Edits to a 65-residue minibinder against a deazaflavin-dependent oxidoreductase

The target is a bacterial nitroreductase family deazaflavin-dependent oxidoreductase; the sequence shown may be one domain of it.

Target sequence: MASDQKADTFETPPYDEIPAITRSHVAFLESTNDEEAWLSAGMKSVIIQTVGRKSGKAHKVVLPYWADAGGHRILAASYAGGPVNPAWYHNLADRQANPTIWVKERSFEGHLRADLLVDEDYRTVWDGLTSDRPWYLDYLAKTKRTSIPLIRLIEPEA

Starting binder sequence: SEEEKFMRLVFELAKASPNLTEEEFEEKAQKIADAFPDNPVFQRFPRLVVKQNKKGSLKHIFILG

The predicted pose of the binder on its target:
Amino acid sequence: MASDQKADTFETPPYDEIPAITRSHVAFLESTNDEEAWLSAGMKSVIIQTVGRKSGKAHKVVLPYWADAGGHRILAASYAGGPVNPAWYHNLADRQANPTIWVKERSFEGHLRADLLVDEDYRTVWDGLTSDRPWYLDYLAKTKRTSIPLIRLIEPEA
Amino acid sequence: SEEEKFMRLVFELAKASPNLTEEEFEEKAQKIADAFPDNPVFQRFPRLVVKQNKKGSLKHIFILG
Repeated sequence: MASDQKADTFETPPYDEIPAITRSHVAFLESTNDEEAWLSAGMKSVIIQTVGRKSGKAHKVVLPYWADAGGHRILAASYAGGPVNPAWYHNLADRQANPTIWVKERSFEGHLRADLLVDEDYRTVWDGLTSDRPWYLDYLAKTKRTSIPLIRLIEPEA
Repeated sequence: SEEEKFMRLVFELAKASPNLTEEEFEEKAQKIADAFPDNPVFQRFPRLVVKQNKKGSLKHIFILG
């Protein structure tokens, strides 16, 4: 028998039970235009839909986003400081399976291109993000990953 | 849908939680859990789904990103 999660580590639910909560969160947000529901703790949220590379199945997730200096939406694959990248990040990294992704927020619905930030662009956005949202430094300190990936959502050409 | 109703109640609990005692939170969370047994994470770990925090930040699903 795998050891039980310690009581003080129950802050991370079993990974195989997370999809049910995610489905309920998506369903709730798709049912409401309530500003507070979409501004969880002051952070604007989006639903994104990505396609699993192997399965071909669509998966929806709710994520907070941050606006960079140019007004673009930034997603952080923080996974609350967990040790691995979330599935939606791996899906986005497969540009052939996910050349664009479906994105919904309270006042927007459309397809956007997801660009992984690298090098100086990454550093600039990370510095802005963590200055505005210092708890992302706590996630970085907690994770076993060397960095938390950042993704910029770009409107495709008209 | 039942998923919409469930998460709406969880959201309302999250909004109320800074003003609740631990006992009040547990009572309200248990009523939600009893009404919606299909979410075992919430039944076992309501404080992992609804994080009460002192900065006013709400994290009802902290696996977001």

The target site centers on the helix from E17 to S31. Around it lie the loop from D8 to P13, residues E36 to A41, the strand residues V61 to P64, the loop from A77 to A80, and a second helix carrying W135, Y136 and Y139. In the starting design, binder helix 1 runs over target S24, H25, F28 and E36, helix 3 covers E11, P13, E17 and I21, and the C-terminal tail reaches V62, S78 and Y79.

All structures and outcomes here are computed, not measured: each effect comes from comparing how favorably a structure prediction model rates the interface with and without the edits. Each design is compared with the parent, the best design so far.

1. This design carries two edits, R to Q at position 8 and L to K at position 64. In the parent, here the starting design, R8 on helix 1 packs against target F28, and L64 in the tail packs against target H25 and V62. Annotation: predicted to be probably a worse binder. The parent stays. The model gives no reliable placement for either new side chain; a likely factor is that K64 puts a charge where a hydrophobic side chain sat.

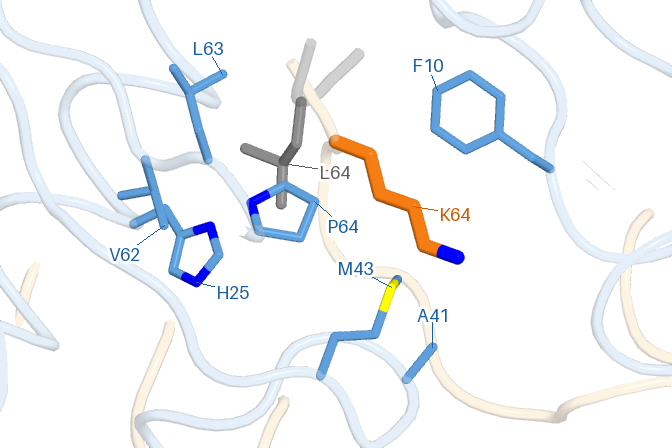
Close-up of L to K at position 64, with the old side chain gray, the new one orange and target residues including H25, V62 and L63 blue. Only one of the repeated predictions is pictured each time, with dashes for its possible hydrogen bonds; the description keeps to bonds found in a majority of the models.

2. The edits are R to E at position 8, K to E at position 15 and L to H at position 64. R8 and L64 have the contacts described above, and K15 on helix 1 forms a salt bridge with target E36. Against the target, this variant is predicted to perform far worse than the parent, which is kept. The new contacts are unresolved. E15 would probably repel E36 instead of pairing with it, though the three edits cannot be separated.

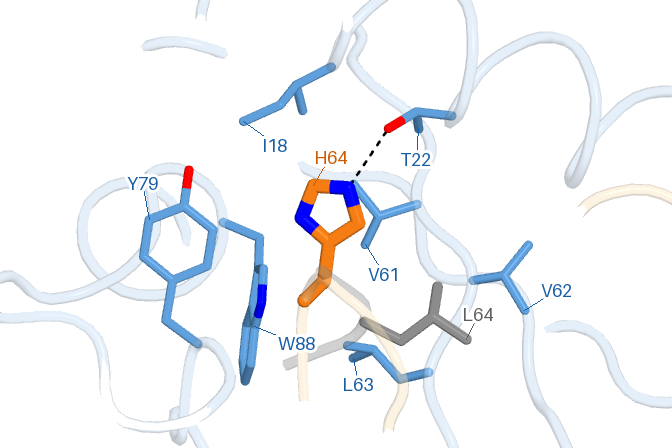
Close-up of L to H at position 64, with target residues T22, V62, L63, Y79 and W88 among those drawn.

3. The edits are M to W at position 7 and F to H at position 62. M7 on helix 1 packs on target S24, H25 and F28; F62 on helix 4 packs on target E11. Set against the parent, the variant has predicted binding that is found to be inferior, and the parent remains. Neither new side chain is placed with confidence. W is much bulkier than M and may not fit the same space, but the contacts cannot confirm this.

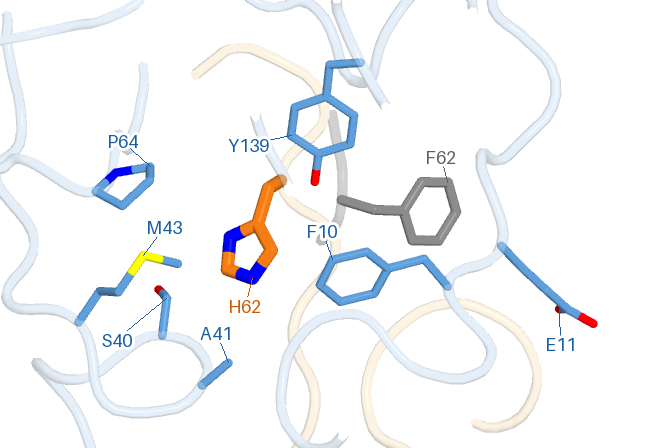
Close-up of F to H at position 62, with target residues F10, E11, S40, A41 and Y139 among those drawn.

4. The edits are R to F at position 8 and V to S at position 41. R8 lies on target F28, while V41 on helix 3 packs on target P13, E17 and I21. Logged against the parent, the predicted result is much worse, and the edits are dropped. The new pose is too uncertain to read. Small, polar S41 probably gives up hydrophobic contact with P13 and I21.

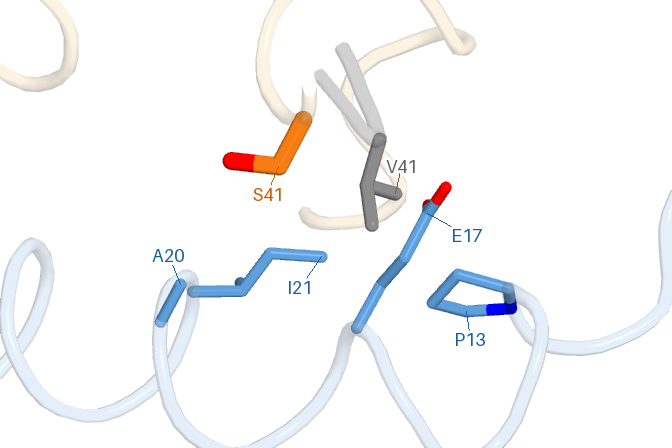
Close-up of V to S at position 41, with target residues P13, E17, A20 and I21.

5. Three edits come together: M to N at position 7, R to M at position 8 and K to Y at position 59. M7 and R8 both touch target F28, and M7 also covers S24 and H25; K59 on helix 4 has no steady target contact. For this binder, the combination is predicted to hinder binding strongly, so the parent is unchanged. No new contact can be trusted. Polar N7 is probably a poor replacement for M against F28.

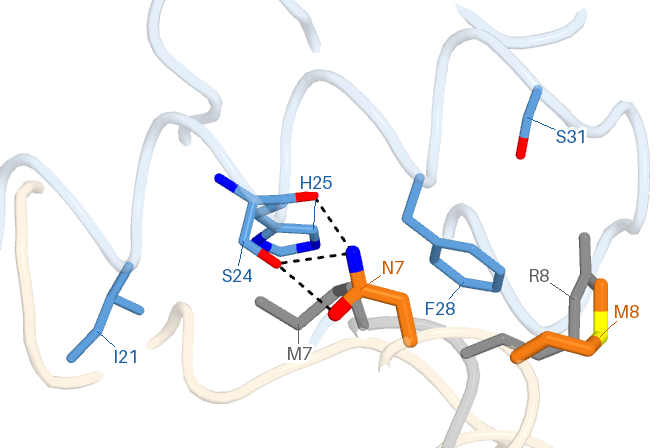
Close-up of M to N at position 7 and R to M at position 8, with target residues I21, S24, H25, F28 and S31.

6. The edits are M to I at position 7 and L to V at position 64. Both old residues touch target H25; M7 also packs on S24 and F28, and L64 on V62. Annotation: probably a worse binder, by prediction. The parent is retained. The model leaves the new side chains unsettled. Both replacements are still hydrophobic, so polarity is not the issue; V64 is shorter than L and may simply fill less space.

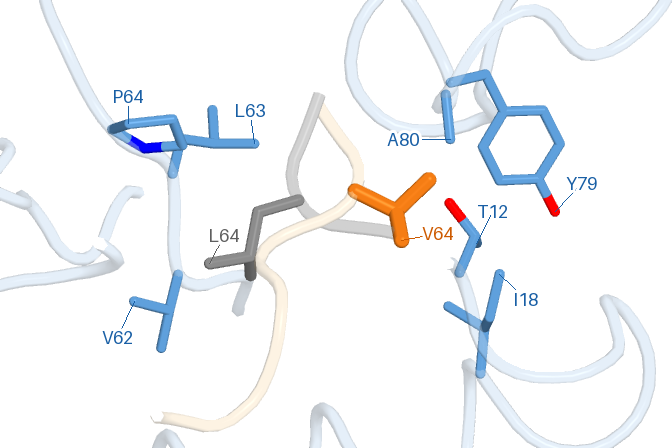
Close-up of L to V at position 64, with target residues I18, V62, L63, P64 and Y79 among those drawn.

7. The edits are R to E at position 8 and K to E at position 59. R8 packs on target F28, and K59 makes no steady contact. Against the target, the variant is predicted to perform worse than the parent, which carries on. Both edits turn a positive charge negative, but with no dependable pose, the contacts do not show why this matters.

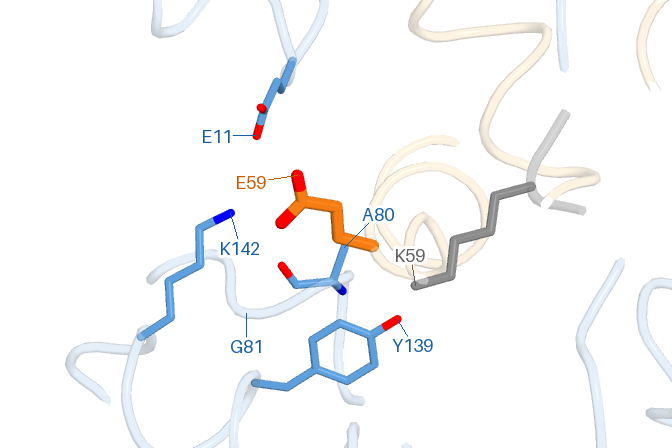
Close-up of K to E at position 59, laid onto the earlier design's pose, with target residues E11, A80, G81, Y139 and K142.

8. The edits are M to F at position 7 and H to Y at position 60. M7 packs on target S24, H25 and F28; H60 on helix 4 only grazes target S40. Set against the parent, the variant has predicted binding that is found to be far superior, and it becomes the new parent. F7 keeps all three contacts and adds a hydrogen bond from its backbone to S24, while Y60 packs on target A41 and G42. The whole pose shifts, bringing binder F42 onto S24 and F45 onto I21. Aromatic F7 probably suits F28, but the two edits are not separated.

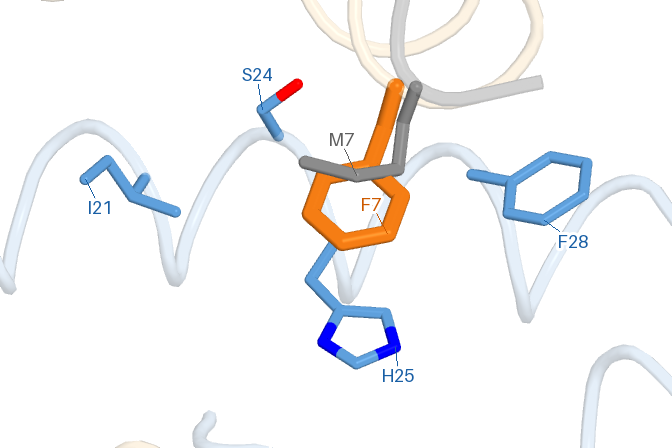
Close-up of M to F at position 7, with target residues I21, S24, H25 and F28.

9. The edits are R to I at position 8 and G to D at position 65. In the new parent, R8 packs on target F28 and hydrogen-bonds to S31; G65, the last residue, lightly touches target V62, L63, Y79 and W88. Logged against the parent, the predicted result is much worse, and the parent holds. The new contacts are unclear, but I8 cannot make a side-chain hydrogen bond to S31, a probable part of the loss.

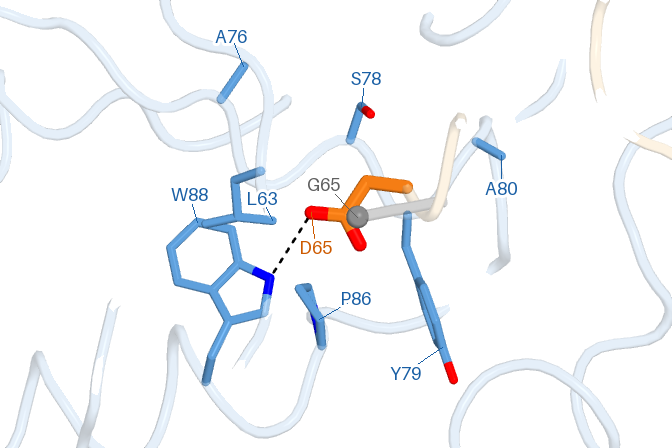
Close-up of G to D at position 65, with target residues L63, S78, Y79, P86 and W88 among those drawn.

10. The edits are F to D at position 11 and Y to F at position 60. F11 on helix 1 packs on target F28, E36 and A37; Y60 packs on target A41 and G42. For this binder, the pair is predicted to hinder binding severely, and neither edit is carried forward. No firm pose emerges. D11 probably costs the aromatic contact with F28 and sets a negative charge near E36.

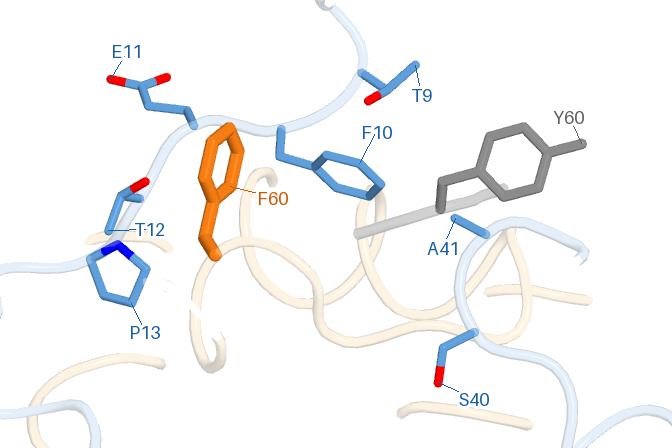
Close-up of Y to F at position 60, laid onto the earlier design's pose, with target residues F10, E11, P13, S40 and A41 among those drawn.

11. The edits are Q to N at position 52 and K to P at position 59. Q52 on helix 3 packs on target F10 and E11, and its side chain hydrogen-bonds to the backbone of E11; K59 just brushes target A41. Annotation: probably a better binder, by prediction. This design becomes the parent. N52 keeps every contact of Q52, P59 packs properly on A41, and Y60 now reaches W135. Nonpolar P59 probably suits A41 better than a charged K, though the edits are not tested apart.

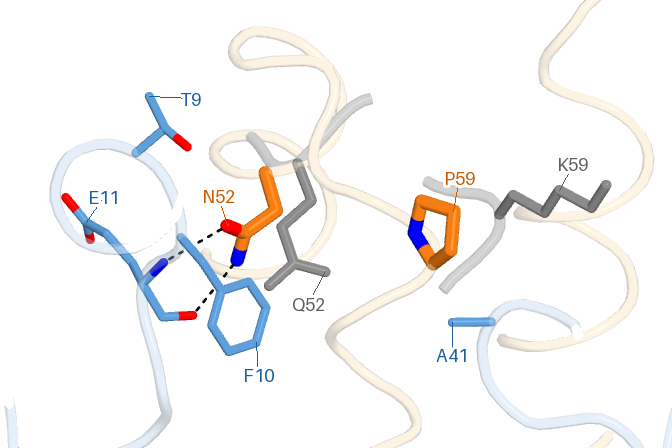
Close-up of Q to N at position 52 and K to P at position 59, with target residues T9, F10, E11 and A41.

12. The edits are R to W at position 44 and K to V at position 51. On helix 3, R44 forms a salt bridge with target E17, and K51 forms one with target E11. Against the target, the variant is predicted to perform far worse than the parent, which stays in place. W44 packs on P13, P14 and E17, and V51 still packs on E11, but both salt bridges are gone. Uncharged side chains cannot pair with these acids, a probable reason for the loss.

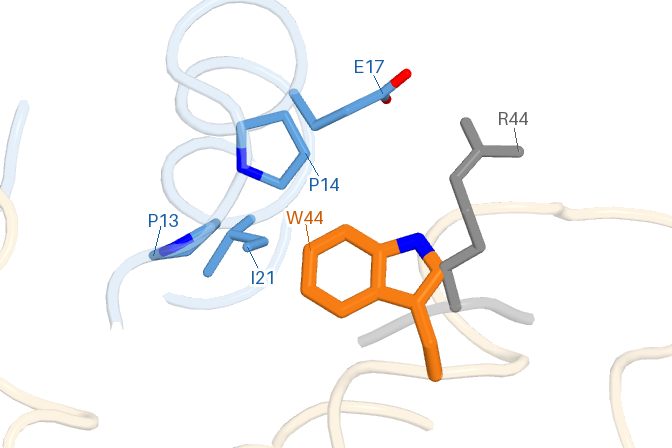
Close-up of R to W at position 44, with target residues P13, P14, E17 and I21.

13. The edits are F to N at position 42 and F to V at position 45. F42 packs on target S24, and F45 on target P13 and I21. Set against the parent, the variant has predicted binding that is found to be far inferior, so both F residues stay. N42 touches nothing steadily and V45 keeps only I21. Two smaller side chains probably leave this part of helix 3 underfilled.

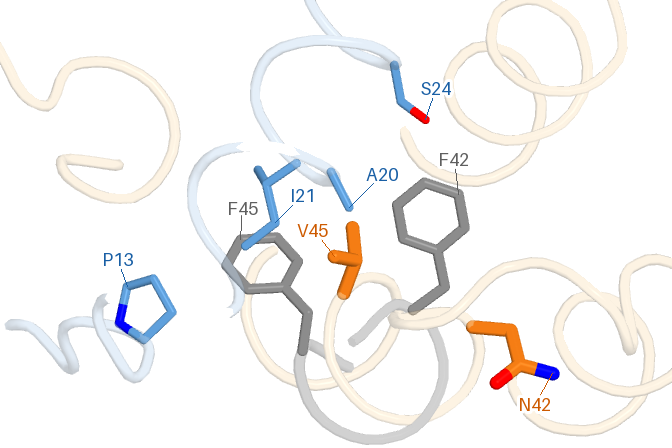
Close-up of F to V at position 45 and F to N at position 42, with target residues P13, A20, I21 and S24.

14. The edits are N to V at position 52, P to K at position 59 and I to M at position 63. N52 packs on target F10 and E11 and hydrogen-bonds to the E11 backbone, P59 packs on target A41, and I63 in the tail packs on target M43 and P64. Logged against the parent, the predicted result is much worse; the parent is kept. M63 even adds Y139, but K59 only skims A41 and W135, and V52 touches nothing steadily. V cannot replace the side-chain hydrogen bond of N, which probably contributes.

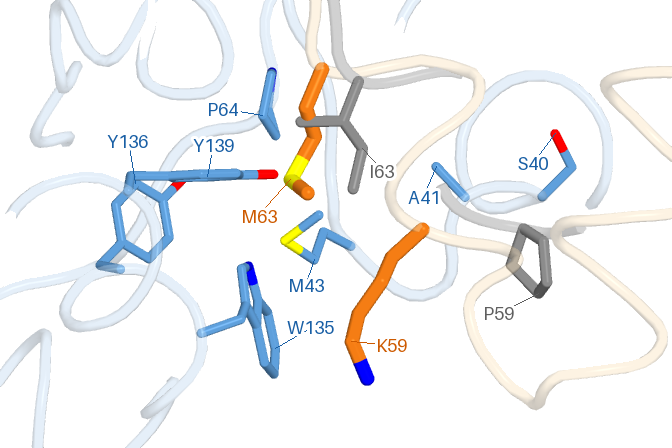
Close-up of I to M at position 63 and P to K at position 59, with target residues A41, M43, P64, W135 and Y139 among those drawn.

15. The edits are F to D at position 6, V to K at position 41 and G to I at position 65. F6 on helix 1 hardly meets target S24; V41 packs on target E17, A20 and I21; the backbone of G65 hydrogen-bonds with target Y79 and W88. For this binder, the trio is predicted to hinder binding strongly, and the parent remains. D6 has no steady contact, K41 keeps I21 and gains a hydrogen bond to S24, and I65 packs on L63 but loses the W88 bond. Less hydrophobic contact at position 41 is one likely cause among several.

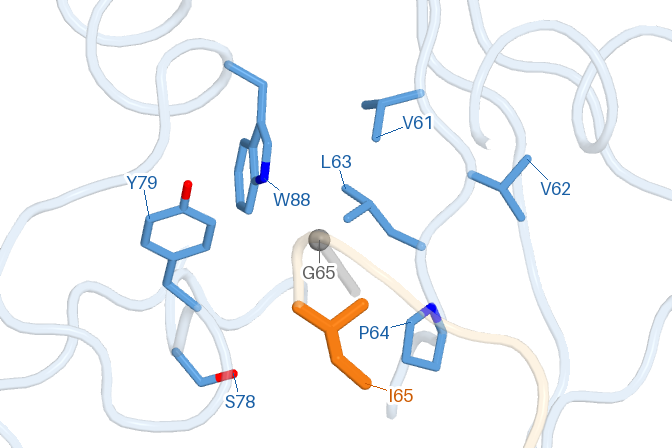
Close-up of G to I at position 65, with target residues V62, L63, S78, Y79 and W88 among those drawn.

16. The edits are E to A at position 4, Y to H at position 60 and G to N at position 65. E4 on helix 1 packs on target A27 and S31 and hydrogen-bonds to S31; Y60 packs on target K6, F10 and W135; G65 makes its backbone bonds to Y79 and W88. Annotation: probably a better binder, by prediction. It is the new parent. A4 keeps only A27. H60 packs on F10, W135, D138 and Y139 and hydrogen-bonds to the last two, while N65 keeps the backbone bonds and adds hydrogen bonds to T22 and the V62 backbone. These added polar contacts probably outweigh what E4 gave, though no edit is isolated.

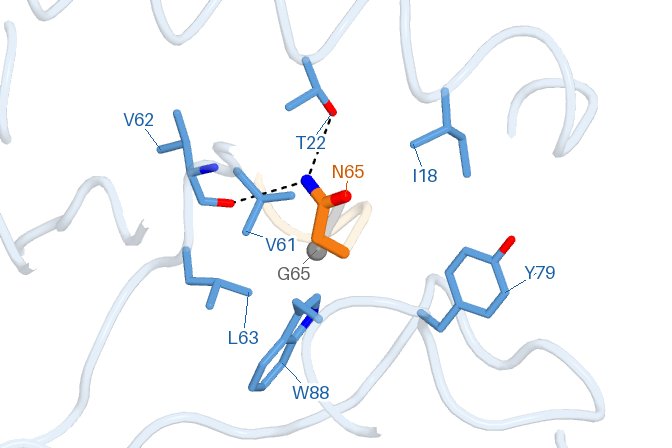
Close-up of G to N at position 65, with target residues T22, V61, V62, Y79 and W88 among those drawn.

17. The edits are K to H at position 55, P to F at position 59 and F to Q at position 62. K55 on helix 3 forms a salt bridge with target E11 and a side-chain hydrogen bond to the D8 backbone; P59 packs on target A41 and W135, and F62 on target S40 and A41. Against the target, the variant is predicted to perform worse than the parent, which is retained. H55 barely meets T9, F59 moves to E36 and Q62 to F10, and H60 loses W135 and D138. Losing the K55 salt bridge is a probable contributor.

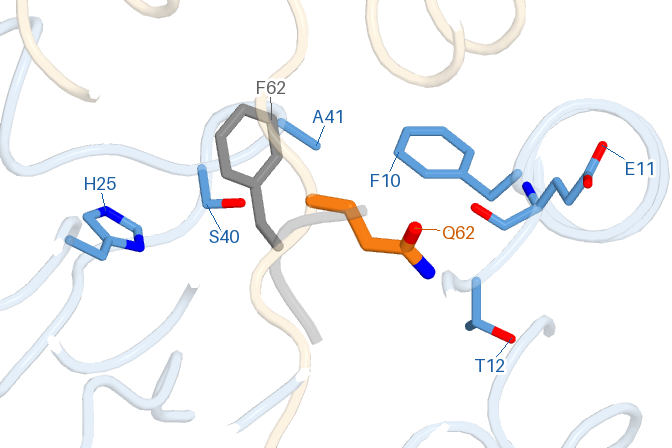
Close-up of F to Q at position 62, with target residues F10, E11, H25, S40 and A41 among those drawn.

18. The edits are E to S at position 3 and F to H at position 62. E3 on helix 1 packs on target S24 and bonds to it through its backbone; F62 packs on target S40 and A41. Set against the parent, the variant has predicted binding that is found to be far inferior, and the parent stands. S3 keeps both S24 contacts, and H62 touches K6 and F10 as well as S40 and A41. The pose shifts, however: F7 loses its backbone bond to S24, and K15 trades E36 for D34. The local contacts do not explain the size of the drop.

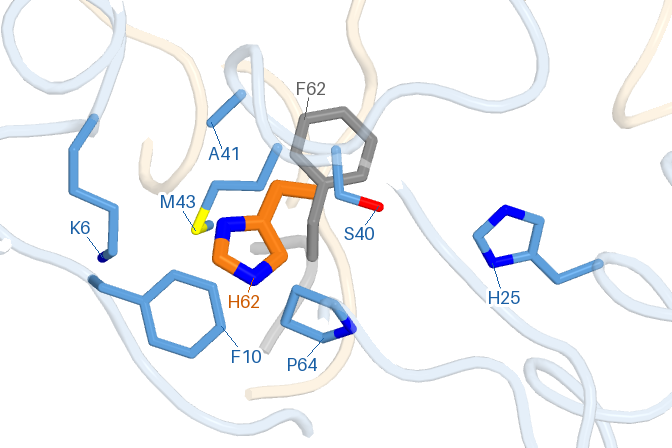
Close-up of F to H at position 62, with target residues K6, F10, S40, A41 and P64 among those drawn.

The best design overall is the one from paragraph 16, predicted to bind far better than the starting design. It differs from the start by A4, F7, N52, P59 and N65; position 60 is H again, as at the start, but now with a full set of contacts.

Final binder sequence: SEEAKFFRLVFELAKASPNLTEEEFEEKAQKIADAFPDNPVFQRFPRLVVKNNKKGSLPHIFILN

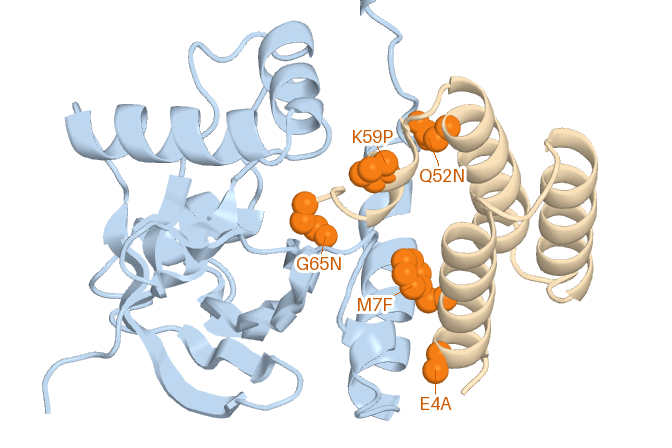
The whole final complex, with the target pale blue, the binder pale orange and the side chains that differ from the start shown as orange spheres.

What this target wants from a binder, as far as the predictions favor it, is a hydrophobic core framed by positive charges. On helix 1, position 7 favors F over target S24, H25 and F28; W, N and I all appear in losing designs. F11 belongs beside F28, and K15 opposite E36. R8 is best left alone, since every replacement sits in a losing design, though never by itself. On helix 3, V41, F42 and F45 cover the stretch from E17 to S24 and should stay hydrophobic, while R44, K51 and K55 answer the acids E17 and E11. Position 52 needs a side chain that can hydrogen-bond to the E11 backbone, as Q and N do and V does not. On helix 4, P59 and F62 suit A41, and H60 suits the W135 to Y139 helix. In the tail, L64 should stay a large hydrophobic residue, and N65 adds polar bonds to T22 and V62. The things to avoid are acids facing E36, lost positive charges near E11 and E17, and shrunken or polar side chains in the hydrophobic core. Most edits were tried in company, so these preferences are firmer as a pattern than for any single position.